# Edits to a helical minibinder against pyridoxine/pyridoxamine 5'-phosphate oxidase

A tryptophan on a helix, lying beside a proline-rich loop, was the most distinctive residue of this site on pyridoxine/pyridoxamine 5'-phosphate oxidase. All structures and binding outcomes here were predicted by computation, and none came from an experiment.

Target sequence: MPTADSSFDSTTDPAAMREQYRSESFTEDSLAADPMDQFAAWFRQVAAGGMLHEPNAMVVSTATPEGRPSSRTVLLKMYDTRGFVFFTNYGSRKGRELTANPYVSLLFPWHPLARQVIVTGTAARVAREETAGYFRTRPHGSQLGAWASDQSAVIGSREELTARYEELSARYPEGAKVPAPPHWGGFRVVPDTIEFWQGHENRLHDRLRYVREGGKDTGWRVERLCP

Starting binder sequence: SRYARQAERAEREFNRMYRQARELLPELFSGENKELEELLYDAYEAFFDFMDIAQRAGDNVTDDQAAELDRLYARFRRLARRFEEEYRRQ

In silico complex, binder last:
Amino acid sequence: MPTADSSFDSTTDPAAMREQYRSESFTEDSLAADPMDQFAAWFRQVAAGGMLHEPNAMVVSTATPEGRPSSRTVLLKMYDTRGFVFFTNYGSRKGRELTANPYVSLLFPWHPLARQVIVTGTAARVAREETAGYFRTRPHGSQLGAWASDQSAVIGSREELTARYEELSARYPEGAKVPAPPHWGGFRVVPDTIEFWQGHENRLHDRLRYVREGGKDTGWRVERLCP
Amino acid sequence: SRYARQAERAEREFNRMYRQARELLPELFSGENKELEELLYDAYEAFFDFMDIAQRAGDNVTDDQAAELDRLYARFRRLARRFEEEYRRQ
């Protein structure tokens, strides 16, 4: 189940919101013990604020084994104590890079709140059953769109993609069950570090980073970074 | 090279399988063709892993890479043959 806060921002006085925002401390003492709980708290606030069209949009950065990086915006679909999940074409540049080199960075650019979250860790494909479960929840048109795409993630033109989609739409009406195509699936990013950045207009910014200690079942150490 | 030719063949065969699966979407969802769906997924995994190793190895295939490439190609070919047999029953 997604943990995103479904609350929408109230029409409360903006000046009061600014005052409430200023009274909230962002210090080592105020952090949740688990960075995923801290992420959930910030995500809830960003989603409730209504200042972002897509609070779950994040920049995913990947690299070849030789270290050549690439980045693109992707939508976070699920997160929990196991990490962060997004779905993609496994044959895309990001999919091929993550298969060959699992090291990954996620950036949540929450600029309207002067906030940023940066996750580093490793990615692995989610189980086929997990992909199937999520895919079933997608709108029919999105499901057919996944099949209109090729395994290579490259197509000759937008007109070609549109034509394939229209053919599928005409052939398979709404209500038909559509399985995920084999090249479409999820990656789970297991975090090694998570950095929370809070900007302030008239004082130094706060940068607090959780760093996983030892194995994945051990605790987290918090570091304060220079702004 | 041998692996370059195998890669071209595997890509053509998988693309054919994928197009065939698109033609049978209602049948894939009936539950009566779960085997065909599983064959498609398993064939993709073998195909993808083969292509990934072949691309990374380039002209400098080590003995370990060659063994894995041979295993993956053989697996892909078996799955593709089984997929075609099951597809023809549709």
């Amino acid at each position: 189940m997604p943990t995103a806060d479904s609350s929408f921002d109230s029409t409360t006085d903006p000046a009061a919101m600014r005052e409430q925002y200023r009274s909230e401390s962002f210090t080592e003492d105020s952090l949740a013990a688990d960075p995923m709980d801290q992420f959930a708290a910030w995500f809830r606030q960003v989603a409730a604020g209504g200042m972002l069209h897509e609070p779950n949009a994040m920049v995913v950065s990947t690299a070849t084994p030789e270290g050549r990086p690439s980045s693109r915006t992707v939508l976070l679909k699920m997160y929990d104590t196991r990490g962060f999940v997004f779905f993609t074409n496994y044959g895309s540049r990001k999919g091929r890079e993550l298969t060959a080199n699992p090291y990954v960075s996620l950036l949540f650019p929450w600029h309207p709140l002067a906030r940023q979250v940066i996750v580093t860790g490793t990615a692995a494909r989610v189980a086929r059953e997990e992909t199937a479960g999520y895919f079933r929840t997608r709108p029919h048109g999105s499901q057919l769109g996944a099949w209109a795409s090729d395994q290579s993630a490259v197509i000759g033109s937008r007109e070609e993609l549109t034509a394939r989609y229209e053919e599928l739409s005409a052939r398979y009406p709404e209500g038909a069950k559509v399985p995920a195509p084999p090249h479409w699936g999820g990656f789970r990013v297991v975090p090694d570090t998570i950095e929370f950045w809070q900007g302030h207009e008239n004082r130094l910014h706060d940068r607090l980073r959780y760093v996983r200690e030892g194995g994945k079942d051990t605790g987290w150490r918090v570091e304060r970074l220079c702004p | 090279s041998r692996y370059a030719r195998q890669a071209e063949r595997a890509e053509r065969e998988f693309n054919r399988m994928y197009r065939q699966a698109r033609e049978l979407l209602p049948e894939l969802f009936s539950g009566e063709n779960k085997e065909l769906e599983e064959l498609l997924y398993d064939a993709y995994e073998a195909f993808f892993d083969f292509m990934d190793i072949a691309q990374r190895a380039g002209d400098n295939v080590t003995d370990d890479q060659a063994a894995e490439l041979d295993r993956l190609y053989a697996r892909f070919r078996r799955l593709a043959r089984r997929f075609e047999e099951e597809y023809r029953r549709q």

The 90-residue binder met the target with two helices. The first lay against target Trp147, Gln151 and Tyr172, while the second reached target Arg128, Pro182 and His183. Each mutant was made from, and compared with, the best design so far, called the template.

## A21Y

A21Y probably left the binder holding the target far less tightly. Binder Ala21, in the first helix, had rested its methyl group against target Trp147, and with tyrosine there the binder could not be placed reliably. The long, rigid ring presumably did not fit beside the indole. The starting design remained the template.

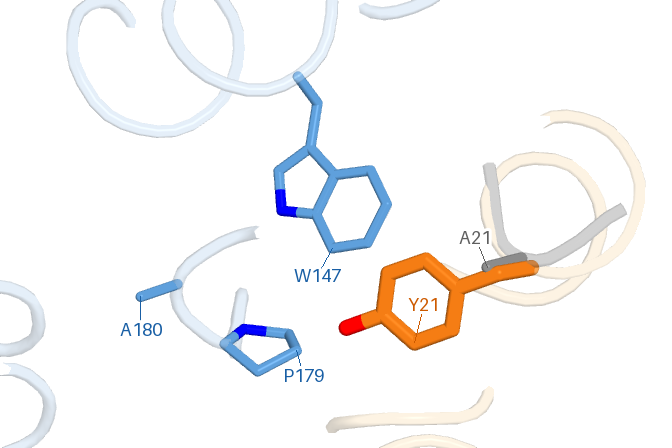
A21Y laid onto the template's pose near target Trp147, Pro179 and Ala180, with the old side chain gray, the new one orange and target residues blue. Only one of the repeated predictions is pictured each time, with dashes for its possible hydrogen bonds; the text counts only contacts that most of the models share.

## D42G

With D42G in place, the binder appeared to roughly match the template in predicted binding. Binder Asp42, in the second helix, had formed a salt bridge with target Arg128, whereas glycine made no lasting contact. The bridge seemed to contribute little, as is common for ion pairs that compete with water. The edit was not kept.

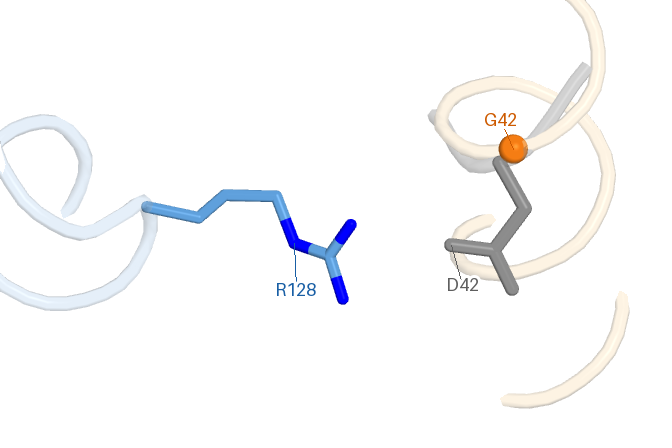
D42G beside target Arg128.

## L24I

Predicted binding with L24I improved. Binder residue 24, in the first helix, only grazed target Tyr172, whether as leucine or as isoleucine. The edit moved the side chain's branch closer to the backbone, but the contacts did not explain the gain. This mutant became the template.

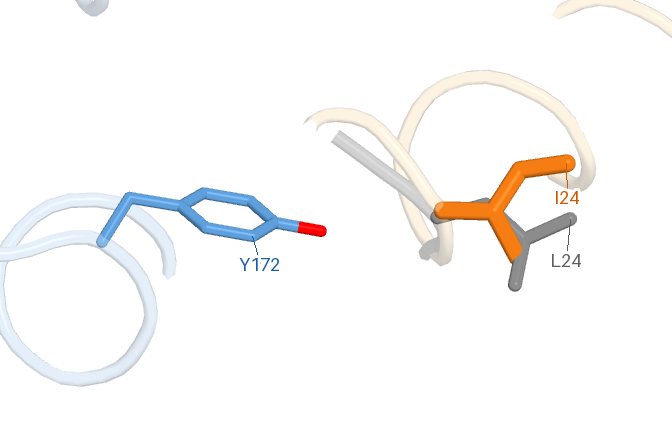
L24I beside target Tyr172.

## F14Q+Y18M

With F14Q+Y18M introduced, the computed affinity of the binder for the target rose. In the first helix, Gln14 lay against target Gln151 as Phe14 had. Binder Met18 retained the tyrosine's contacts with target Trp147 and Pro182, but gave up His183 and the hydrogen bonds to the backbone of Trp147 and Ser149.

Around target Gln151, binder Asn15 gained a hydrogen bond and Tyr44 came into contact, while Phe47 lost touch. A polar neighbor for Gln151 and a flexible methionine may have let the helices settle better, though neither edit was tried alone. Both were carried forward.

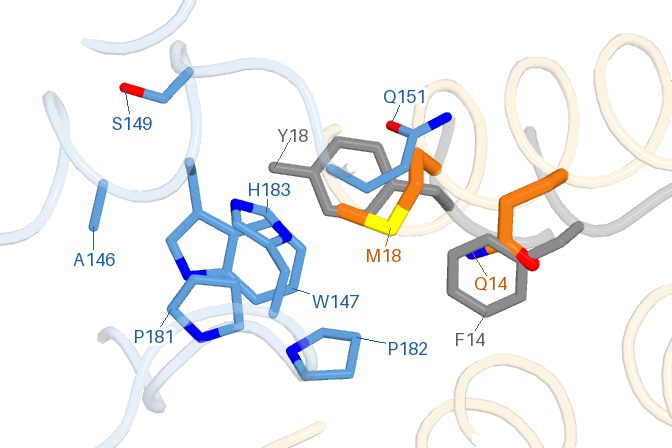
F14Q+Y18M with target residues including Trp147, Ser149, Gln151, Pro182 and His183.

## Y41D

Y41D was predicted to leave the binder far more weakly attached. Binder Tyr41, in the second helix, had leaned on target Arg128 and Pro182 and hydrogen-bonded to the backbone of Ala180. The aspartate mutant had no dependable pose. Although its charge complemented arginine, aspartate was probably too short to reach that backbone and had no ring to cover the proline. Tyr41 was retained.

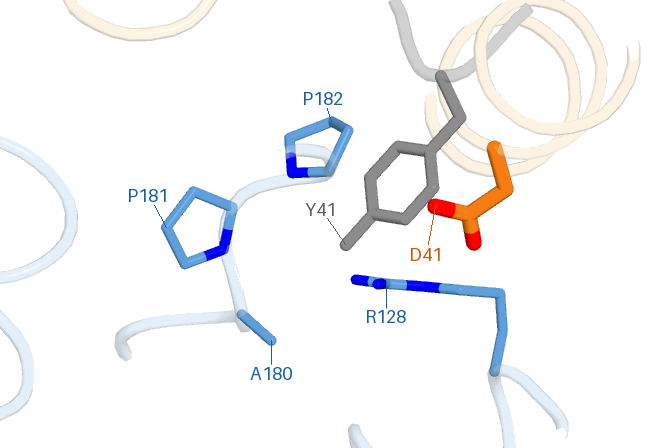
Y41D with target Arg128, Ala180, Pro181 and Pro182.

## Y41K

With Y41K in place, the modelled binder fell far short of the template. Lys41 still lay along target Arg128 but lost Pro182 and the hydrogen bond to Ala180, and binder Phe48 parted from target Tyr90. Since both an acid and a base had fared badly here, the missing ring and hydroxyl seemed a likelier cause than the sign of the charge. The template was unchanged.

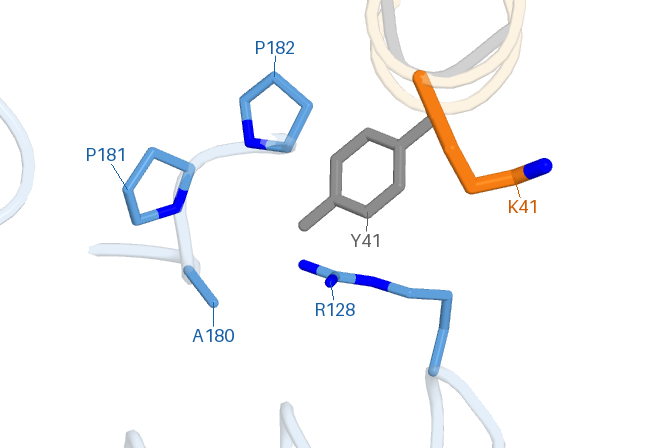
Y41K near target Arg128 and the stretch from Ala180 to Pro182.

## N15D+L40F

Computed binding with N15D+L40F worsened sharply. Binder Asn15 had hydrogen-bonded to target Gln151, and Leu40, in the second helix, had touched target Trp147 and Pro182. No trustworthy arrangement emerged for the mutant. Aspartate removed a side-chain hydrogen-bond donor and phenylalanine may have crowded the tryptophan, but the effects could not be separated. Both edits were dropped.

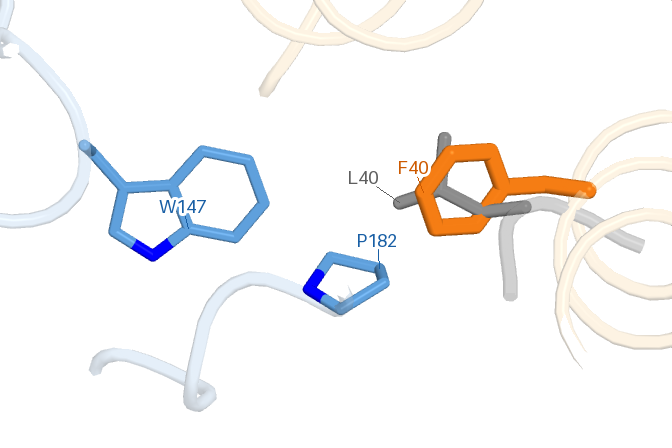
The L40F edit with target Trp147 and Pro182.

## L25Q+F29K

With L25Q+F29K introduced, the predicted affinity fell steeply. In the first helix, binder Leu25 had nestled among target Trp147, Tyr172 and Pro179, and binder Phe29 had covered target Lys177 and Pro179. The mutant could not be positioned with confidence. Making this nonpolar patch polar and charged was a plausible cause, though the pair did not reveal each edit's share. Neither was kept.

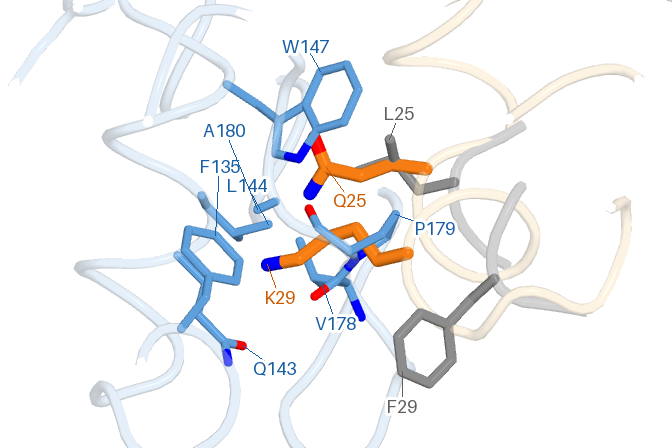
L25Q+F29K laid onto the template's pose, with target residues including Trp147, Val178, Pro179 and Ala180.

## N15T+L28W

N15T+L28W probably left the binder gripping the target less tightly. Binder Thr15 preserved the hydrogen bond to target Gln151. Trp28, also in the first helix, kept the leucine's contact with target Trp147 and added Pro179, and the backbone of binder Glu23 gained a hydrogen bond to target Arg171. These added contacts did not account for the decline, which could not be assigned to either edit. The template stood.

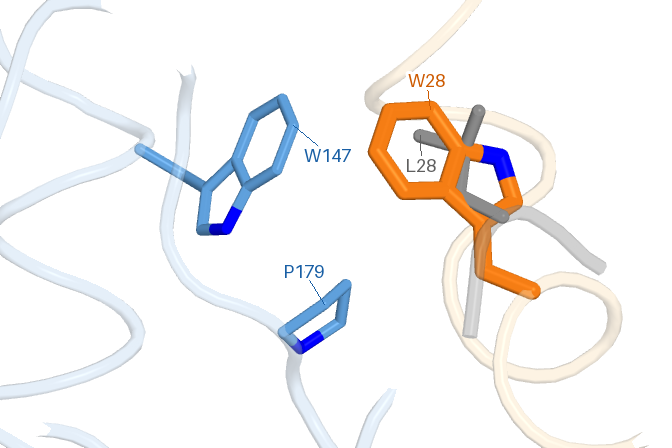
The L28W edit with target Trp147 and Pro179.

## R56V

With R56V in place, the binder was predicted to underperform the template by a wide margin. Binder residue 56, in the second helix, merely brushed target Ala100 before and after. Farther away, binder Asn15 lost its hydrogen bond to target Gln151, and binder Arg22 gained a salt bridge with target Asp150. The local contacts did not explain so large a loss, although valine's weaker preference for helices may have contributed. Arg56 stayed.

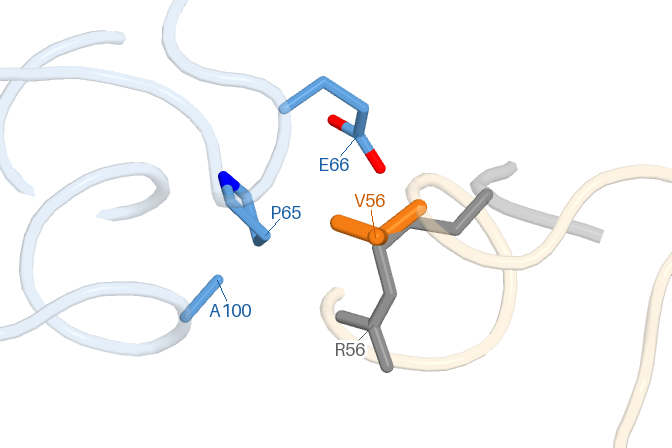
R56V with target Pro65, Glu66 and Ala100.

## L28R

Modelled binding with L28R worsened greatly. Binder Leu28 had rested against target Trp147, whereas arginine found no stable partner. Binder Phe29 also lost target Lys177, although the backbone of binder Glu23 gained a hydrogen bond to target Arg171. The charged side chain probably favored water, leaving part of the indole uncovered. The edit was discarded.

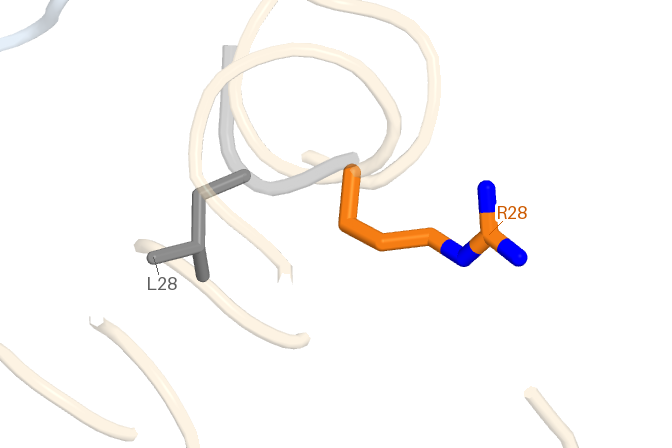
L28R with the old binder laid onto the new pose, and no target residue near enough to be drawn.

## L25Q

With L25Q introduced alone, the expected affinity dropped far below the template's. Binder Leu25 had contacted target Trp147, Tyr172 and Pro179, with its backbone hydrogen-bonded to Tyr172, and the mutant yielded no reliable complex. Glutamine is similar in size, so the cost of burying its amide among these rings was a likely cause. L25Q thus sufficed for a large loss without F29K, and it was not kept.

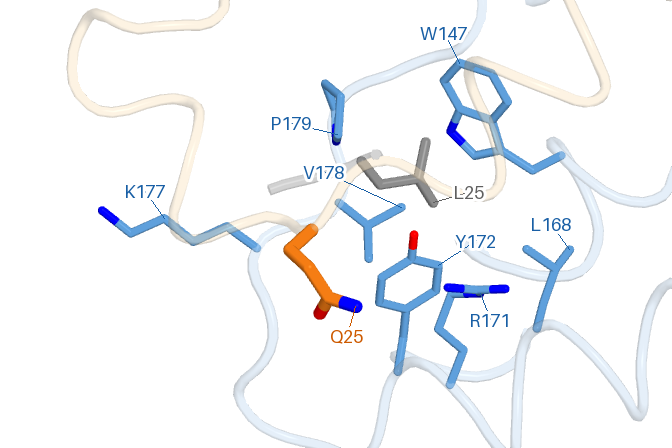
L25Q laid onto the template's pose, with target residues including Trp147, Leu168, Tyr172 and Pro179.

## L25F

In the prediction, L25F left the binder much less tightly bound. Binder Phe25 kept target Trp147 and Tyr172, including the backbone hydrogen bond, but exchanged Pro179 for Leu168 and Val178. In the second helix, Glu45 gained a salt bridge with target Arg125, and Tyr44 lost target Gln151. Nonpolar character alone seemed insufficient here, perhaps because the larger ring altered how the helices sat. Leu25 remained.

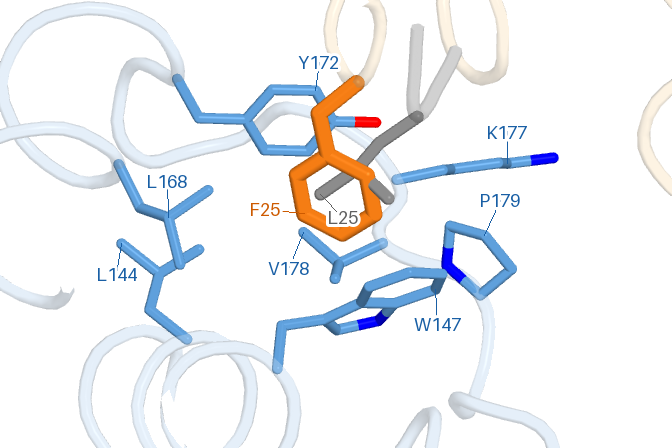
L25F among target residues including Trp147, Leu168, Tyr172, Val178 and Pro179.

## Q14F+E23R

With Q14F+E23R in place, the binder appeared to trail the template in computed binding. The restored Phe14 still touched target Gln151. Arg23, in the first helix, kept the backbone hydrogen bond to target Tyr172 but lay against target Arg171, bringing positive charges together.

Binder Asn15 and Tyr44 both lost target Gln151, and binder Phe48 lost target Tyr90, while binder Glu45 paired with target Arg125. Charge repulsion, the disturbance around Gln151, or both could have been responsible. Neither edit was carried forward.

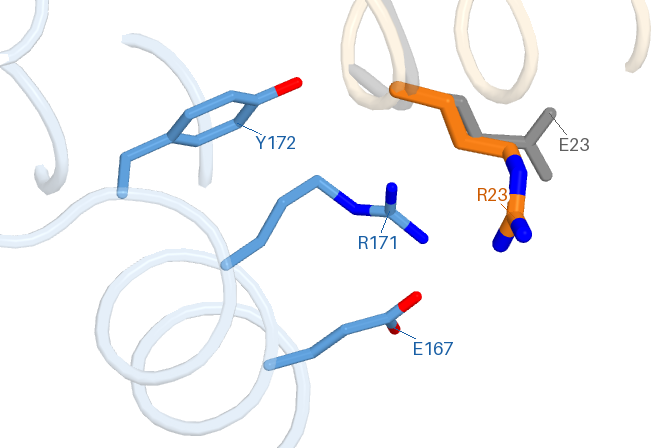
The E23R edit with target Glu167, Arg171 and Tyr172.

## A21Y on the updated template

Predicted binding with A21Y again worsened severely. Binder Ala21 had still been touching target Trp147, and tyrosine once more left the binder without a credible pose. The nearby edits at binder positions 14, 18 and 24 had apparently made no room for the ring. The template was retained.

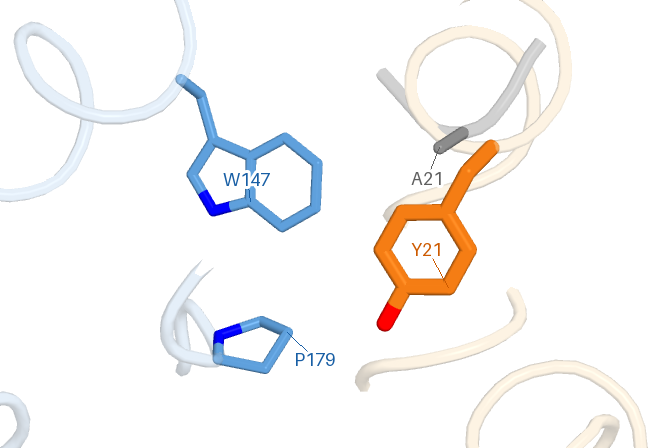
A21Y with target Trp147 and Pro179.

## L25I+Y41F

With L25I+Y41F introduced, the modelled affinity fell a long way. Both edits were chemically conservative, yet the binder's placement became uncertain. Isoleucine changed the shape that binder position 25 presented to target Trp147, Tyr172 and Pro179, and phenylalanine lacked the hydroxyl suited to bonding with the backbone of target Ala180. Either change could have mattered, and both were dropped.

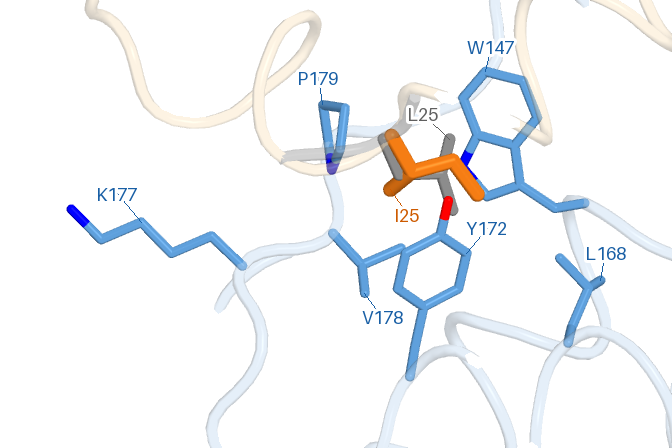
The L25I edit laid onto the template's pose, with target residues including Trp147, Tyr172 and Pro179.

## Y44S

Y44S probably left the binder holding the target far more loosely. Binder Tyr44, in the second helix, had spanned target Gln151, Pro182 and His183, while serine reached only Pro182. Binder Phe48 exchanged target Thr99 for His183. The binder's backbone also lost a hydrogen bond from Ile24 to target Tyr172 and gained another from Glu23 to target Arg171. Serine seemed too small to bridge the target's loops, and Tyr44 was kept.

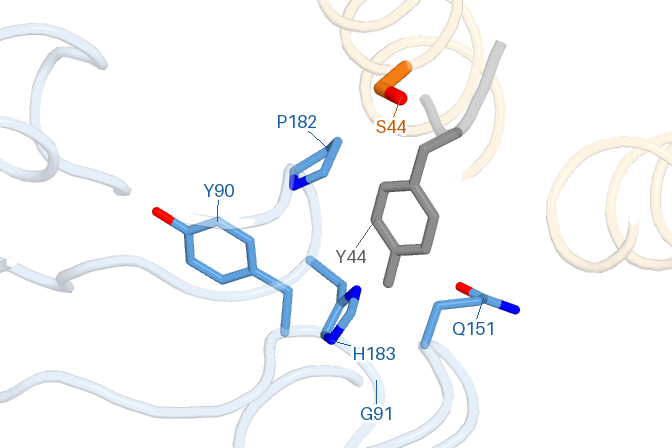
Y44S with target Tyr90, Gly91, Gln151, Pro182 and His183.

## A21I

With A21I in place, the binder was predicted to outbind the template. Ile21 kept the alanine's contact with target Trp147 and extended to Pro182, and the pose shifted. Binder Met18 traded target Trp147 for His183, while binder Phe29 moved onto Trp147. Binder Arg22 left target Leu168 and formed a salt bridge with Asp150, and binder Gln14 no longer pressed against target Gln151.

A medium-sized aliphatic side chain apparently filled space that alanine left empty and that tyrosine could not fit, although the rearrangement may also have contributed. The edit was carried forward.

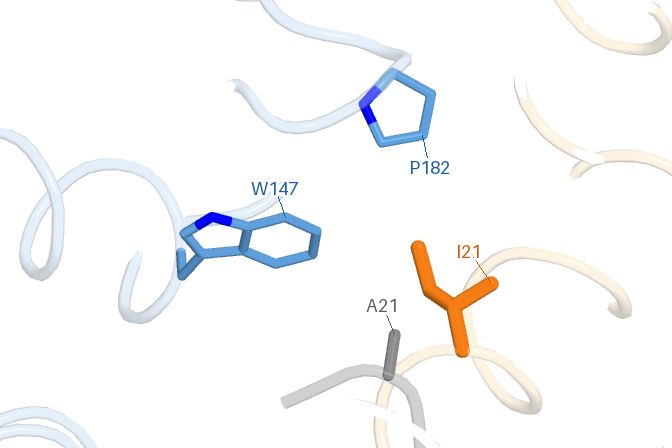
A21I with target Trp147 and Pro182.

## F14Q+Y18M+A21I+L24I

Sequence of the best design overall: SRYARQAERAEREQNRMMRQIREILPELFSGENKELEELLYDAYEAFFDFMDIAQRAGDNVTDDQAAELDRLYARFRRLARRFEEEYRRQ

This design ranked far above the start in predicted binding, and its interface was modelled with confidence. Binder Ile21, Leu25, Leu28 and Phe29 surrounded target Trp147, while binder Ile21, Leu40, Tyr41 and Tyr44 enclosed target Pro182. Binder Gln14 and Asn15 hydrogen-bonded to target Gln151, and binder Met18 lay against target Asp150, Gln151 and His183.

Along the second helix, Asp42 and Glu45 paired with target Arg128, and Asp49 and Asp52 with target Arg125. Binder Phe48 rested on target Tyr90 and Arg125, and binder Arg56 hydrogen-bonded to the backbone of target Leu98 and Thr99.

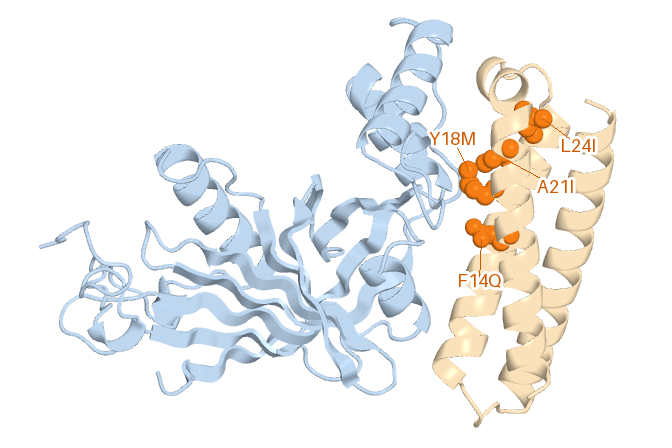
The whole final complex, with the target pale blue, the binder pale orange and the side chains that differ from the start as orange spheres.

## What this target wanted from a binder

The predictions favored closely fitted nonpolar side chains around target Trp147 and Pro182: isoleucine at binder position 21 and leucine at 25 and 28. They also favored tyrosine at binder positions 41 and 44, to cover the proline-rich loop and, at 41, to bond with its backbone. Arginine was preferred to valine at 56, and isoleucine to leucine at 24, for reasons the contacts left unclear. Support for binder Gln14, Asn15, Met18, Phe29 and Leu40 came only from paired edits, and the salt bridge from Asp42 appeared dispensable in the starting design.

The changes to avoid in the binder, by these predictions, were a large aromatic ring at 21 or 25, a polar side chain at 25, a charge at 28 or 41, and a small residue at 44. Fit around the tryptophan and the proline loop seemed to matter more than simply adding contacts.